User: The target is the HTH LytTR-type domain-containing protein from Sphingobacterium sp.

Target sequence: MEESMLLRAKQLPEQDHIIVNVEYKKTKIFLHEISYIEGLKDYVKIYLVDRESPLLTRSNLRGMEKILPTVDFLRIHNSFIVNKNRIEQVGQSKLTLPETALPIGKKYIKNIEQFI

Starting nanobody, numbered sequentially: QVQLVESGGGLVQAGGSLRLSCAASRRDDFILVMAWFRQAPGKEREFVAKINLISGSTTYGDSVKGRFTISRDKGKNTVYLQMDSLKPEDTAVYYCAAGNFLRDVTSPEKYKYWGQGTQVTVSS

The two are predicted to dock like this:
């Protein structure tokens, strides 16, 4: 049992994308293309590297957390998930990405302290 | 740019107390730690105390534990060092420092901003 579980874990493909519905079409998004995700009331905005316009999909940040690998993505605020590889600076109340600054929610500070 | 200005130094008798202040020219969200160092003539800078600006937790050098207290005003750009039970060996120039890291806080080379220092002289 333990050997079988180890072999199965080693053979599992690394996740490199997610599939979401954008304008009623299934859309493949590679994880490395995602800069950050903003939660709104009934949908999320997925901001991609080097693109001005985000993709919109009907979901919430809790749902996005379930499909995104925690090794690569970090919840930092009630309204934001960021790609860890995009973080440039961490401050007391915000962090920076190459393209913007995002707030850090107080209840998420422990997530940030483990990263820095 | 952030500028740090120390004040509150002076001459005091052994057993006395002083309170140092360090004022930052502006609030900077990306400064995560503020600290005090000191340097006596002919010696290297010695870590005295630091405060984590996120959590408020403090760390002290072994030679000052129990005698010195670092604190900050909430919402202000000022950090304090309360120095009690002063000894002649506490005589030094005291420097305020600030950095954007939370690990290895005792190494002076990791601090980005420094004040010009304030002299503390403790006489017998």
């Amino acid at each position: 049992m333990e050997e079988s579980m180890l072999l199965r874990a080693k053979q599992l493909p690394e996740q490199d994308h997610i599939i979401v519905n954008v304008e009623y079409k299934k859309t493949k998004i590679f994880l490395h293309e995602i800069s950050y995700i903003e939660g709104l009331k009934d949908y999320v905005k997925i901001y991609l590297v080097d693109r001005e316009s985000p993709l919109l999909t009907r979901s919430n940040l809790r749902g996005m957390e379930k499909i995104l690998p925690t090794v690569d993505f970090l919840r930092i605020h009630n309204s934001f998930i960021v790609n860890k590889n995009r973080i440039e600076q961490v401050g007391q109340s915000k962090l920076t990405l190459p393209e913007t600054a995002l707030p850090i929610g107080k209840k998420y500070i422990k997530n940030i302290e483990q990263f820095i | 740019q952030v500028q740090l200005v120390e004040s509150g130094g002076g001459l005091v008798q052994a057993g006395g107390s002083l309170r140092l202040s360090c004022a930052a020219s502006r609030r900077d969200d990306f400064i995560l730690v503020m600290a005090w160092f000191r340097q006596a003539p002919g010696k290297e800078r010695e870590f005295v105390a630091k405060i984590n600006l996120i959590s408020g937790s403090t760390t002290y050098g072994d030679s000052v534990k129990g005698r010195f207290t670092i604190s900050r005003d909430k919402g202000k750009n000022t950090v304090y060092l309360q120095m009690d039970s002063l000894k002649p060996e506490d005589t030094a120039v005291y420097y305020c420092a600030a950095g954007n890291f939370l690990r290895d806080v005792t190494s002076p080379e990791k601090y980005k901003y420094w004040g010009q220092g304030t002299q503390v002289t403790v006489s017998s």

Reply: The structures and binding effects here, however plausible, are computed rather than measured.

User: Does D29L with L53Y leave binding unchanged?

Reply: No, predicted binding goes down. In CDR1, the binder's D29 hydrogen-bonds to the target's Q92, S93 and K94, while L53 in CDR2 only grazes Q92. The variant has no reliable pose. Leucine cannot make aspartate's side-chain bonds, but either swap could be responsible.

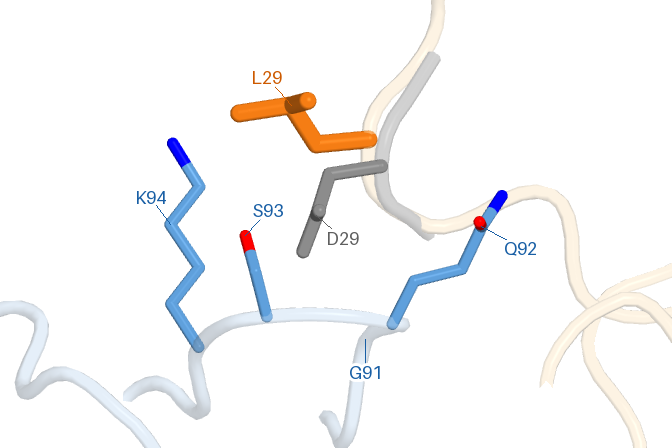
D29L laid onto the earlier pose by target G91 to K94, with the old side chain gray, the new one orange and target residues blue. Here and below, any dashes link polar atoms that lie close in one sampled model; the text goes by what most predictions agree on, which may be fewer bonds.

User: Might F30L be expected to bind more poorly?

Reply: Yes, poorer binding is expected. The binder's F30, in CDR1, lies across target strand residues Q89, V90, K94 and T96 and the loop residue G91. Leucine yields no dependable pose, perhaps because it covers less of that surface.

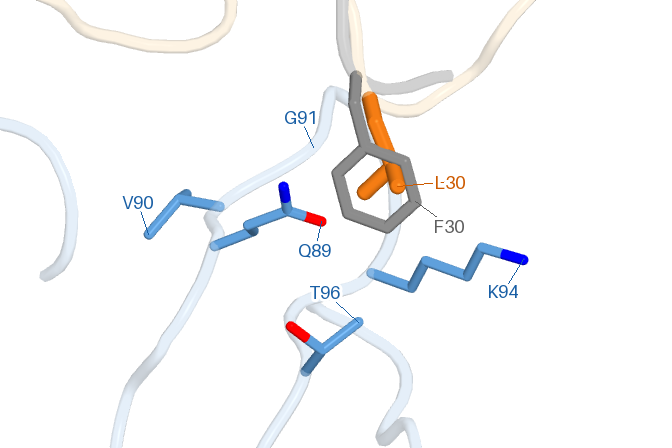
F30L beside target Q89, V90, G91, K94 and T96.

User: Is F30I a gain, a loss or neutral?

Reply: A predicted loss, again without a clear pose. Isoleucine is also hydrophobic, so greasiness alone seems not to replace the flat ring.

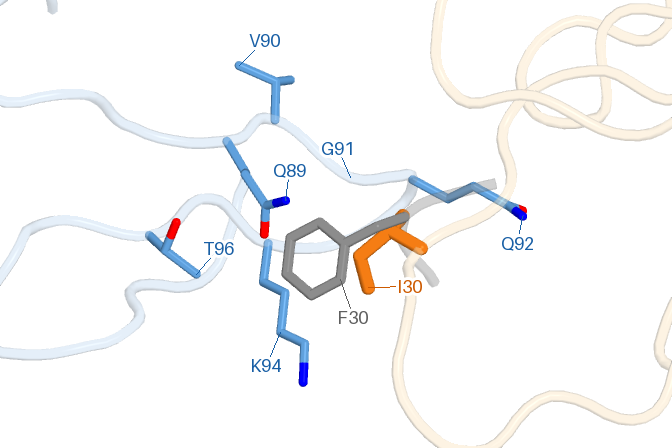
F30I laid onto the earlier pose near target Q89 to Q92, K94 and T96.

User: Does N52S leave binding unchanged?

Reply: No, predicted binding goes up. The binder's N52, in CDR2, has no lasting target contact, whereas S52 hydrogen-bonds to E113 on a target helix. The short hydroxyl side chain probably fits that carboxylate better. Packing on target Q92 also passes from binder I54 to L53. N52S joins the baseline.

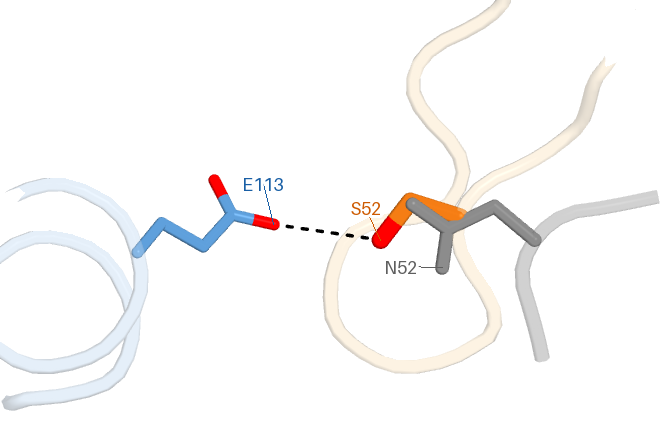
N52S beside target E113.

User: Might L102I with R103H bind more poorly?

Reply: No; predicted binding is similar, and the baseline stays. In the binder's CDR3, I102 rests on target E113 and I116 as leucine does. H103 keeps arginine's packing and backbone hydrogen bond at I116, losing the bond to target Q114.

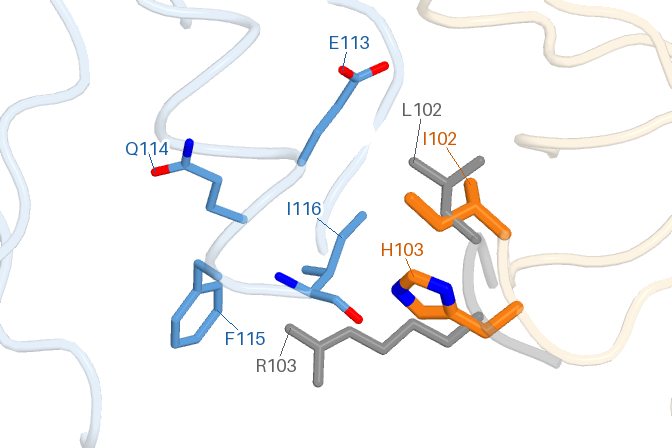
L102I and R103H beside target E113 to I116.

User: How would you label D29Q: gain, loss or neutral?

Reply: A predicted loss. The binder's D29 bonds to the target loop backbone at Q92 and S93, and to the S93 side chain. Glutamine gives no trustworthy pose. It is polar but longer and uncharged, suggesting that this loop prefers a short carboxylate.

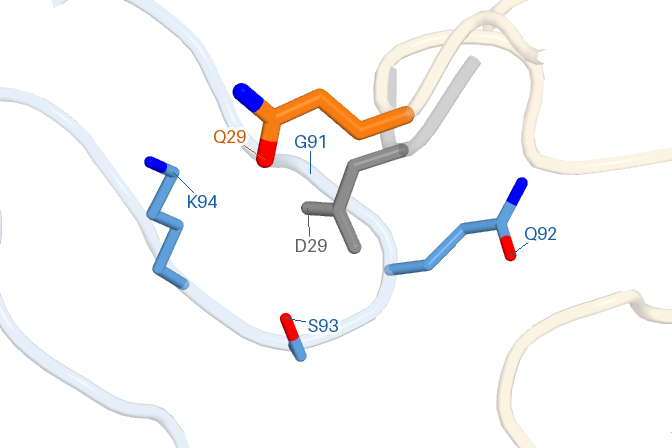
D29Q beside target G91 to K94.

User: Does F30M leave binding unchanged?

Reply: No, modelled binding goes down, and the pose is uncertain. Methionine is long and flexible, but apparently cannot reproduce the ring's broad contact with the target strands.

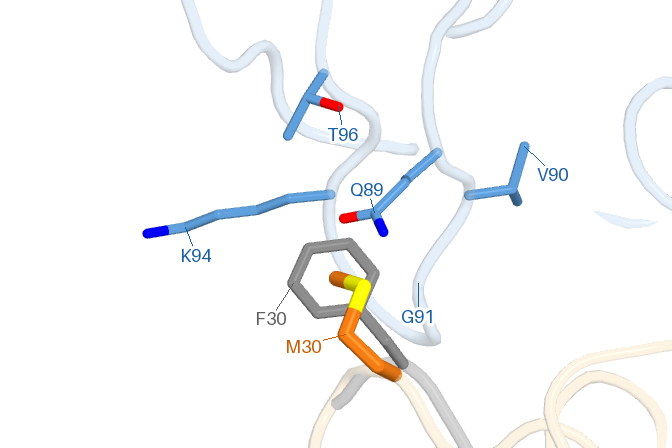
F30M beside target Q89, V90, G91, K94 and T96.

User: Might L32R bind more poorly?

Reply: Yes, much poorer binding is expected. The binder's L32, in CDR1, sits against target G91 and Q92, and arginine leaves no reliable pose. A long, charged side chain probably fits badly so close to the target backbone.

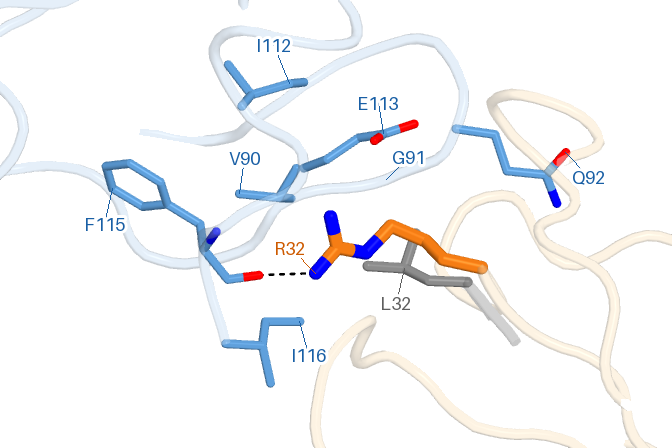
L32R near target V90 to Q92, I112, E113 and I116.

User: Gain, loss or neutral for S55Y?

Reply: Neutral in the predictions, so S55 stays. This CDR2 serine hydrogen-bonds to target E113; tyrosine keeps a bond there and adds packing on target I109 and E113. Binder L32 and I54 also gain contacts, but D28 and L53 lose theirs with target Q92, so the changes may cancel.

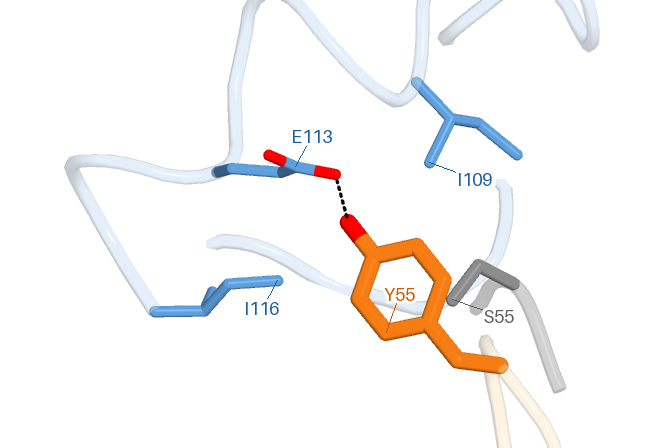
S55Y beside target I109, E113 and I116.

User: Does L53F leave binding unchanged?

Reply: Yes, essentially unchanged in the model. Phenylalanine leans on target Q92 as leucine does, and binder S55 adds a backbone bond to target E113 without evident benefit. The baseline keeps L53.

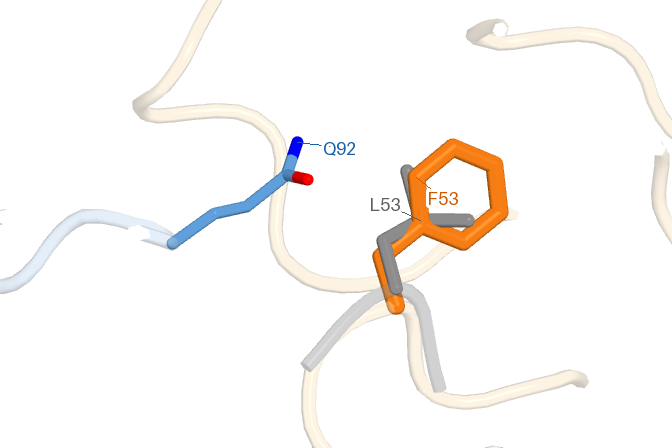
L53F beside target Q92.

User: Might L32Y with L102D bind more poorly?

Reply: Yes, far poorer binding is expected, with no dependable pose. Binder L32 touches target G91 and Q92, and L102 touches E113 and I116. Tyrosine may crowd the loop, and aspartate may be repelled by E113, but this round cannot separate the two.

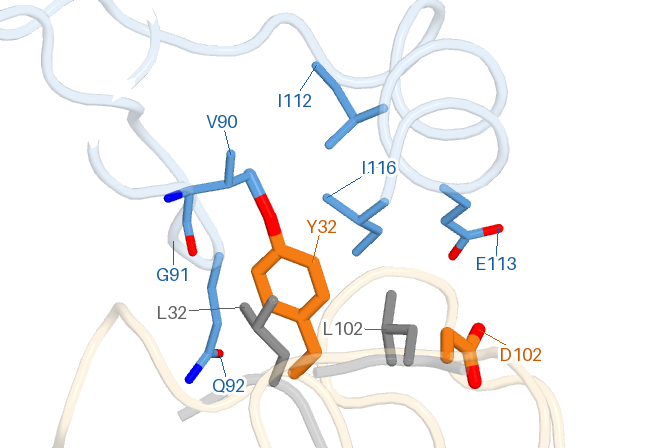
L32Y and L102D near target V90 to Q92, I112, E113 and I116.

User: Would you label F30S a gain, a loss or neutral?

Reply: A predicted loss, with no settled pose. Small, polar serine presumably leaves bare the strand surface that phenylalanine covers.

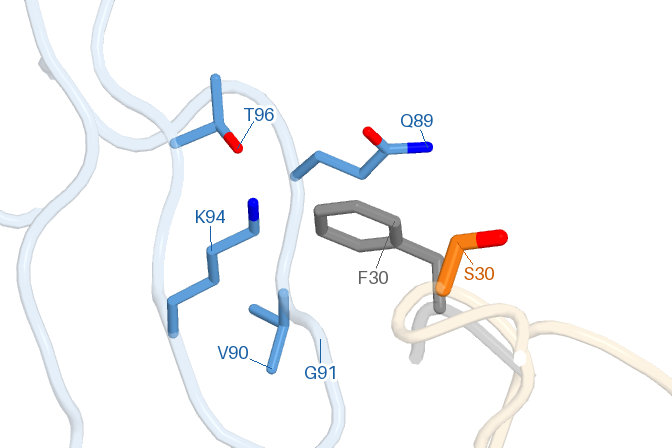
F30S beside target Q89, V90, G91, K94 and T96.

User: Does L53H leave binding unchanged?

Reply: Yes, predicted binding is about the same, and the baseline stands. Histidine only brushes target Q92, where leucine packs, and hydrogen bonds from binder D28 to target Q92 and binder S55 to target E113 disappear. The contacts do not explain why this costs so little.

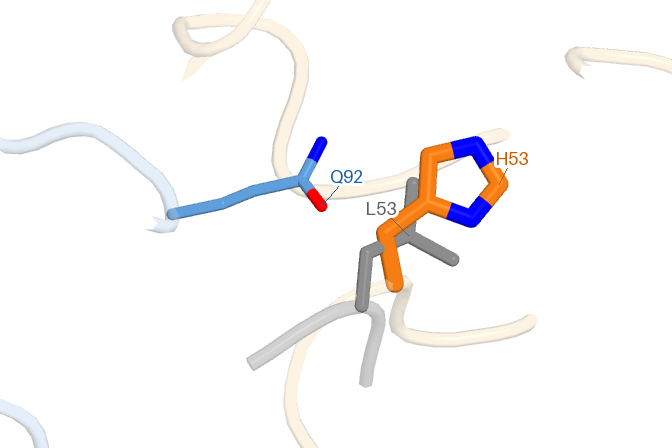
L53H beside target Q92.

User: Might L32I with I54L bind more poorly?

Reply: No; it is predicted to bind better. Binder I32 keeps target G91 but lets go of Q92, while position 54 in CDR2 moves from target I109 to Q92 and E113. Binder D28 loses its backbone bond to Q92. Both swaps alter branching while preserving size and hydrophobicity, so better shape matching is plausible, though neither can be credited alone. Both enter the baseline.

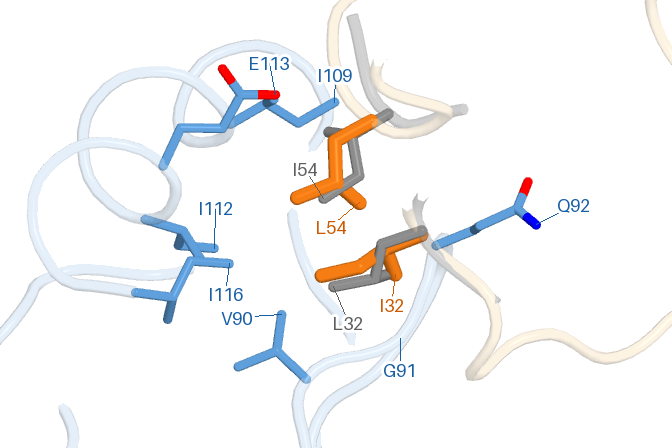
L32I and I54L near target V90 to Q92, I109, I112, E113 and I116.

User: Is L54F with R103Y a gain, a loss or neutral?

Reply: A predicted loss. Binder F54 leaves target Q92 and spreads over V90, I109, I112 and E113. Y103 hardly reaches target I116 and lacks arginine's bonds to the target backbone. Binder S52 and L102 also lose their contacts with target E113. The added ring at 54 may displace them, but the swaps are not tested separately.

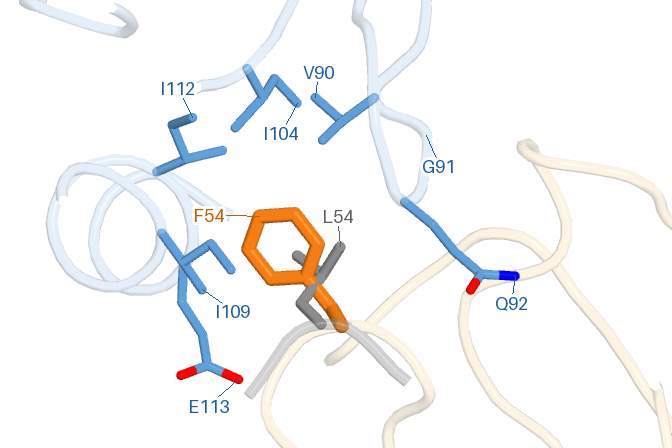
L54F among target V90 to Q92, I104, I109, I112 and E113.

User: Does F30W leave binding unchanged?

Reply: Yes, it is predicted to be about the same. Tryptophan covers the same target patch as phenylalanine and reaches L95 too, while binder D28 and S57 gain bonds to target Q92 and E113, respectively. This supports a preference for an aromatic ring, with no clear reward for a larger one. F30 stays.

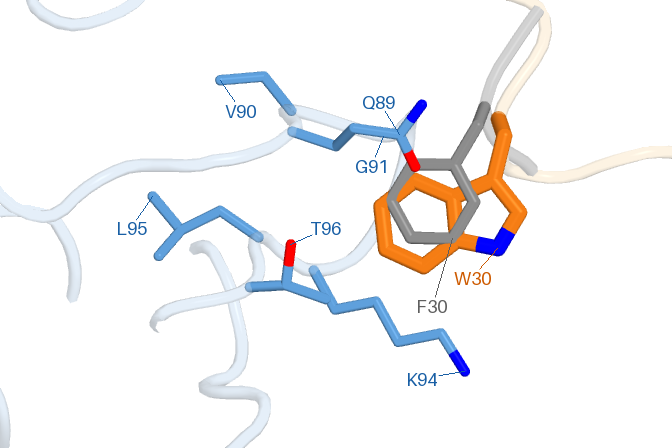
F30W beside target Q89 to G91 and K94 to T96.

User: Might L53N bind more poorly?

Reply: Yes, poorer binding is expected. Asparagine still touches target Q92, and binder D28 regains its bond there, but binder R103 loses its bond to target I116. Since phenylalanine and histidine are tolerated, a small polar amide may be a poorer packing partner than leucine or a ring, though the contacts leave this open.

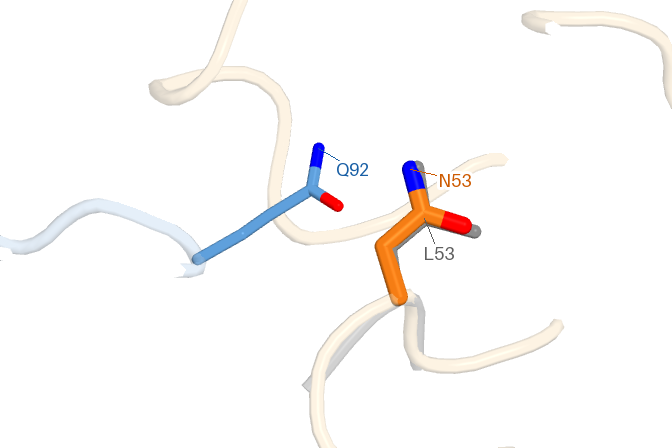
L53N beside target Q92.

User: Gain, loss or neutral for F30T?

Reply: A predicted loss. Threonine touches only target Q89, giving up V90, G91, K94 and T96. New contacts from binder D29 to the target K94 backbone and binder I32 to target Q92 apparently do not make up for the missing ring.

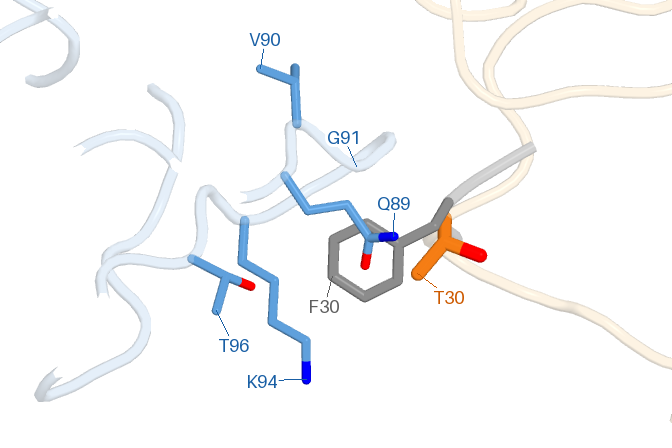
F30T beside target Q89, V90, G91, K94 and T96.

User: Does R103D leave binding unchanged?

Reply: No, predicted binding goes up, and R103D joins the baseline. The binder's R103 bonds to the backbone of target Q114 and I116 and packs on I116, whereas aspartate makes no persistent target contact. The contacts do not explain the gain; an effect on CDR3 shape or overall charge is only a guess.

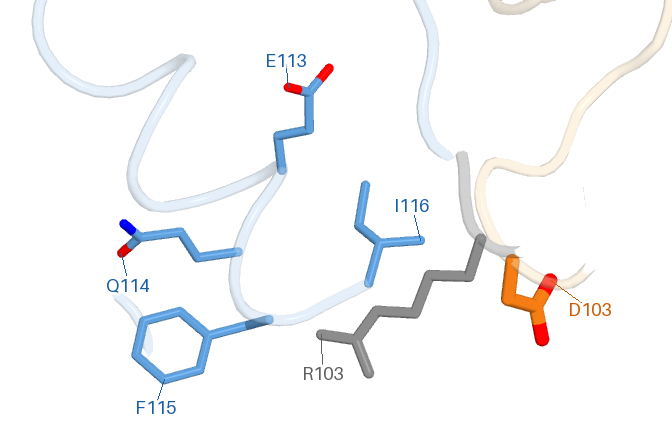
R103D near target E113 to I116.

User: Which design is best overall?

Reply: The one carrying L32I, N52S, I54L and R103D. It is predicted to bind far better than the start, with moderate confidence in the modelled interface.

Its sequence is: QVQLVESGGGLVQAGGSLRLSCAASRRDDFIIVMAWFRQAPGKEREFVAKISLLSGSTTYGDSVKGRFTISRDKGKNTVYLQMDSLKPEDTAVYYCAAGNFLDDVTSPEKYKYWGQGTQVTVSS

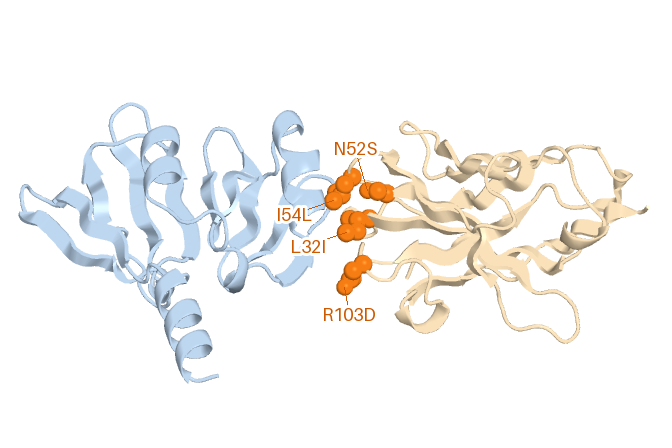
The final complex, with the target pale blue, the binder pale orange and side chains that differ from the start as orange spheres.

User: What does this target want from a binder?

Reply: The predictions favor a CDR1 that fits the target's Q89 to T96 stretch closely. That means aspartate at binder position 29 to hydrogen-bond with the Q92 and S93 loop, phenylalanine or tryptophan at 30 to cover the strands, and isoleucine or leucine at 32 against G91. The backbones of binder D29 and I31 also bond to target Q92.

In CDR2, they favor serine at 52 and a hydroxyl at 55 for target E113, with leucines at 53 and 54 against Q92; phenylalanine or histidine also serves at 53. In CDR3, N100 bonds to the target V90 backbone, and leucine or isoleucine at 102 rests on target E113 and I116. Aspartate is preferred to arginine at 103, despite making no steady contact.

The predictions argue against glutamine at binder position 29, the non-aromatic residues tried at 30, asparagine at 53 and especially arginine at 32. D29L with L53Y, L32Y with L102D, and L54F with R103Y are disfavored as pairs. Extra contacts alone do not reliably improve predicted binding.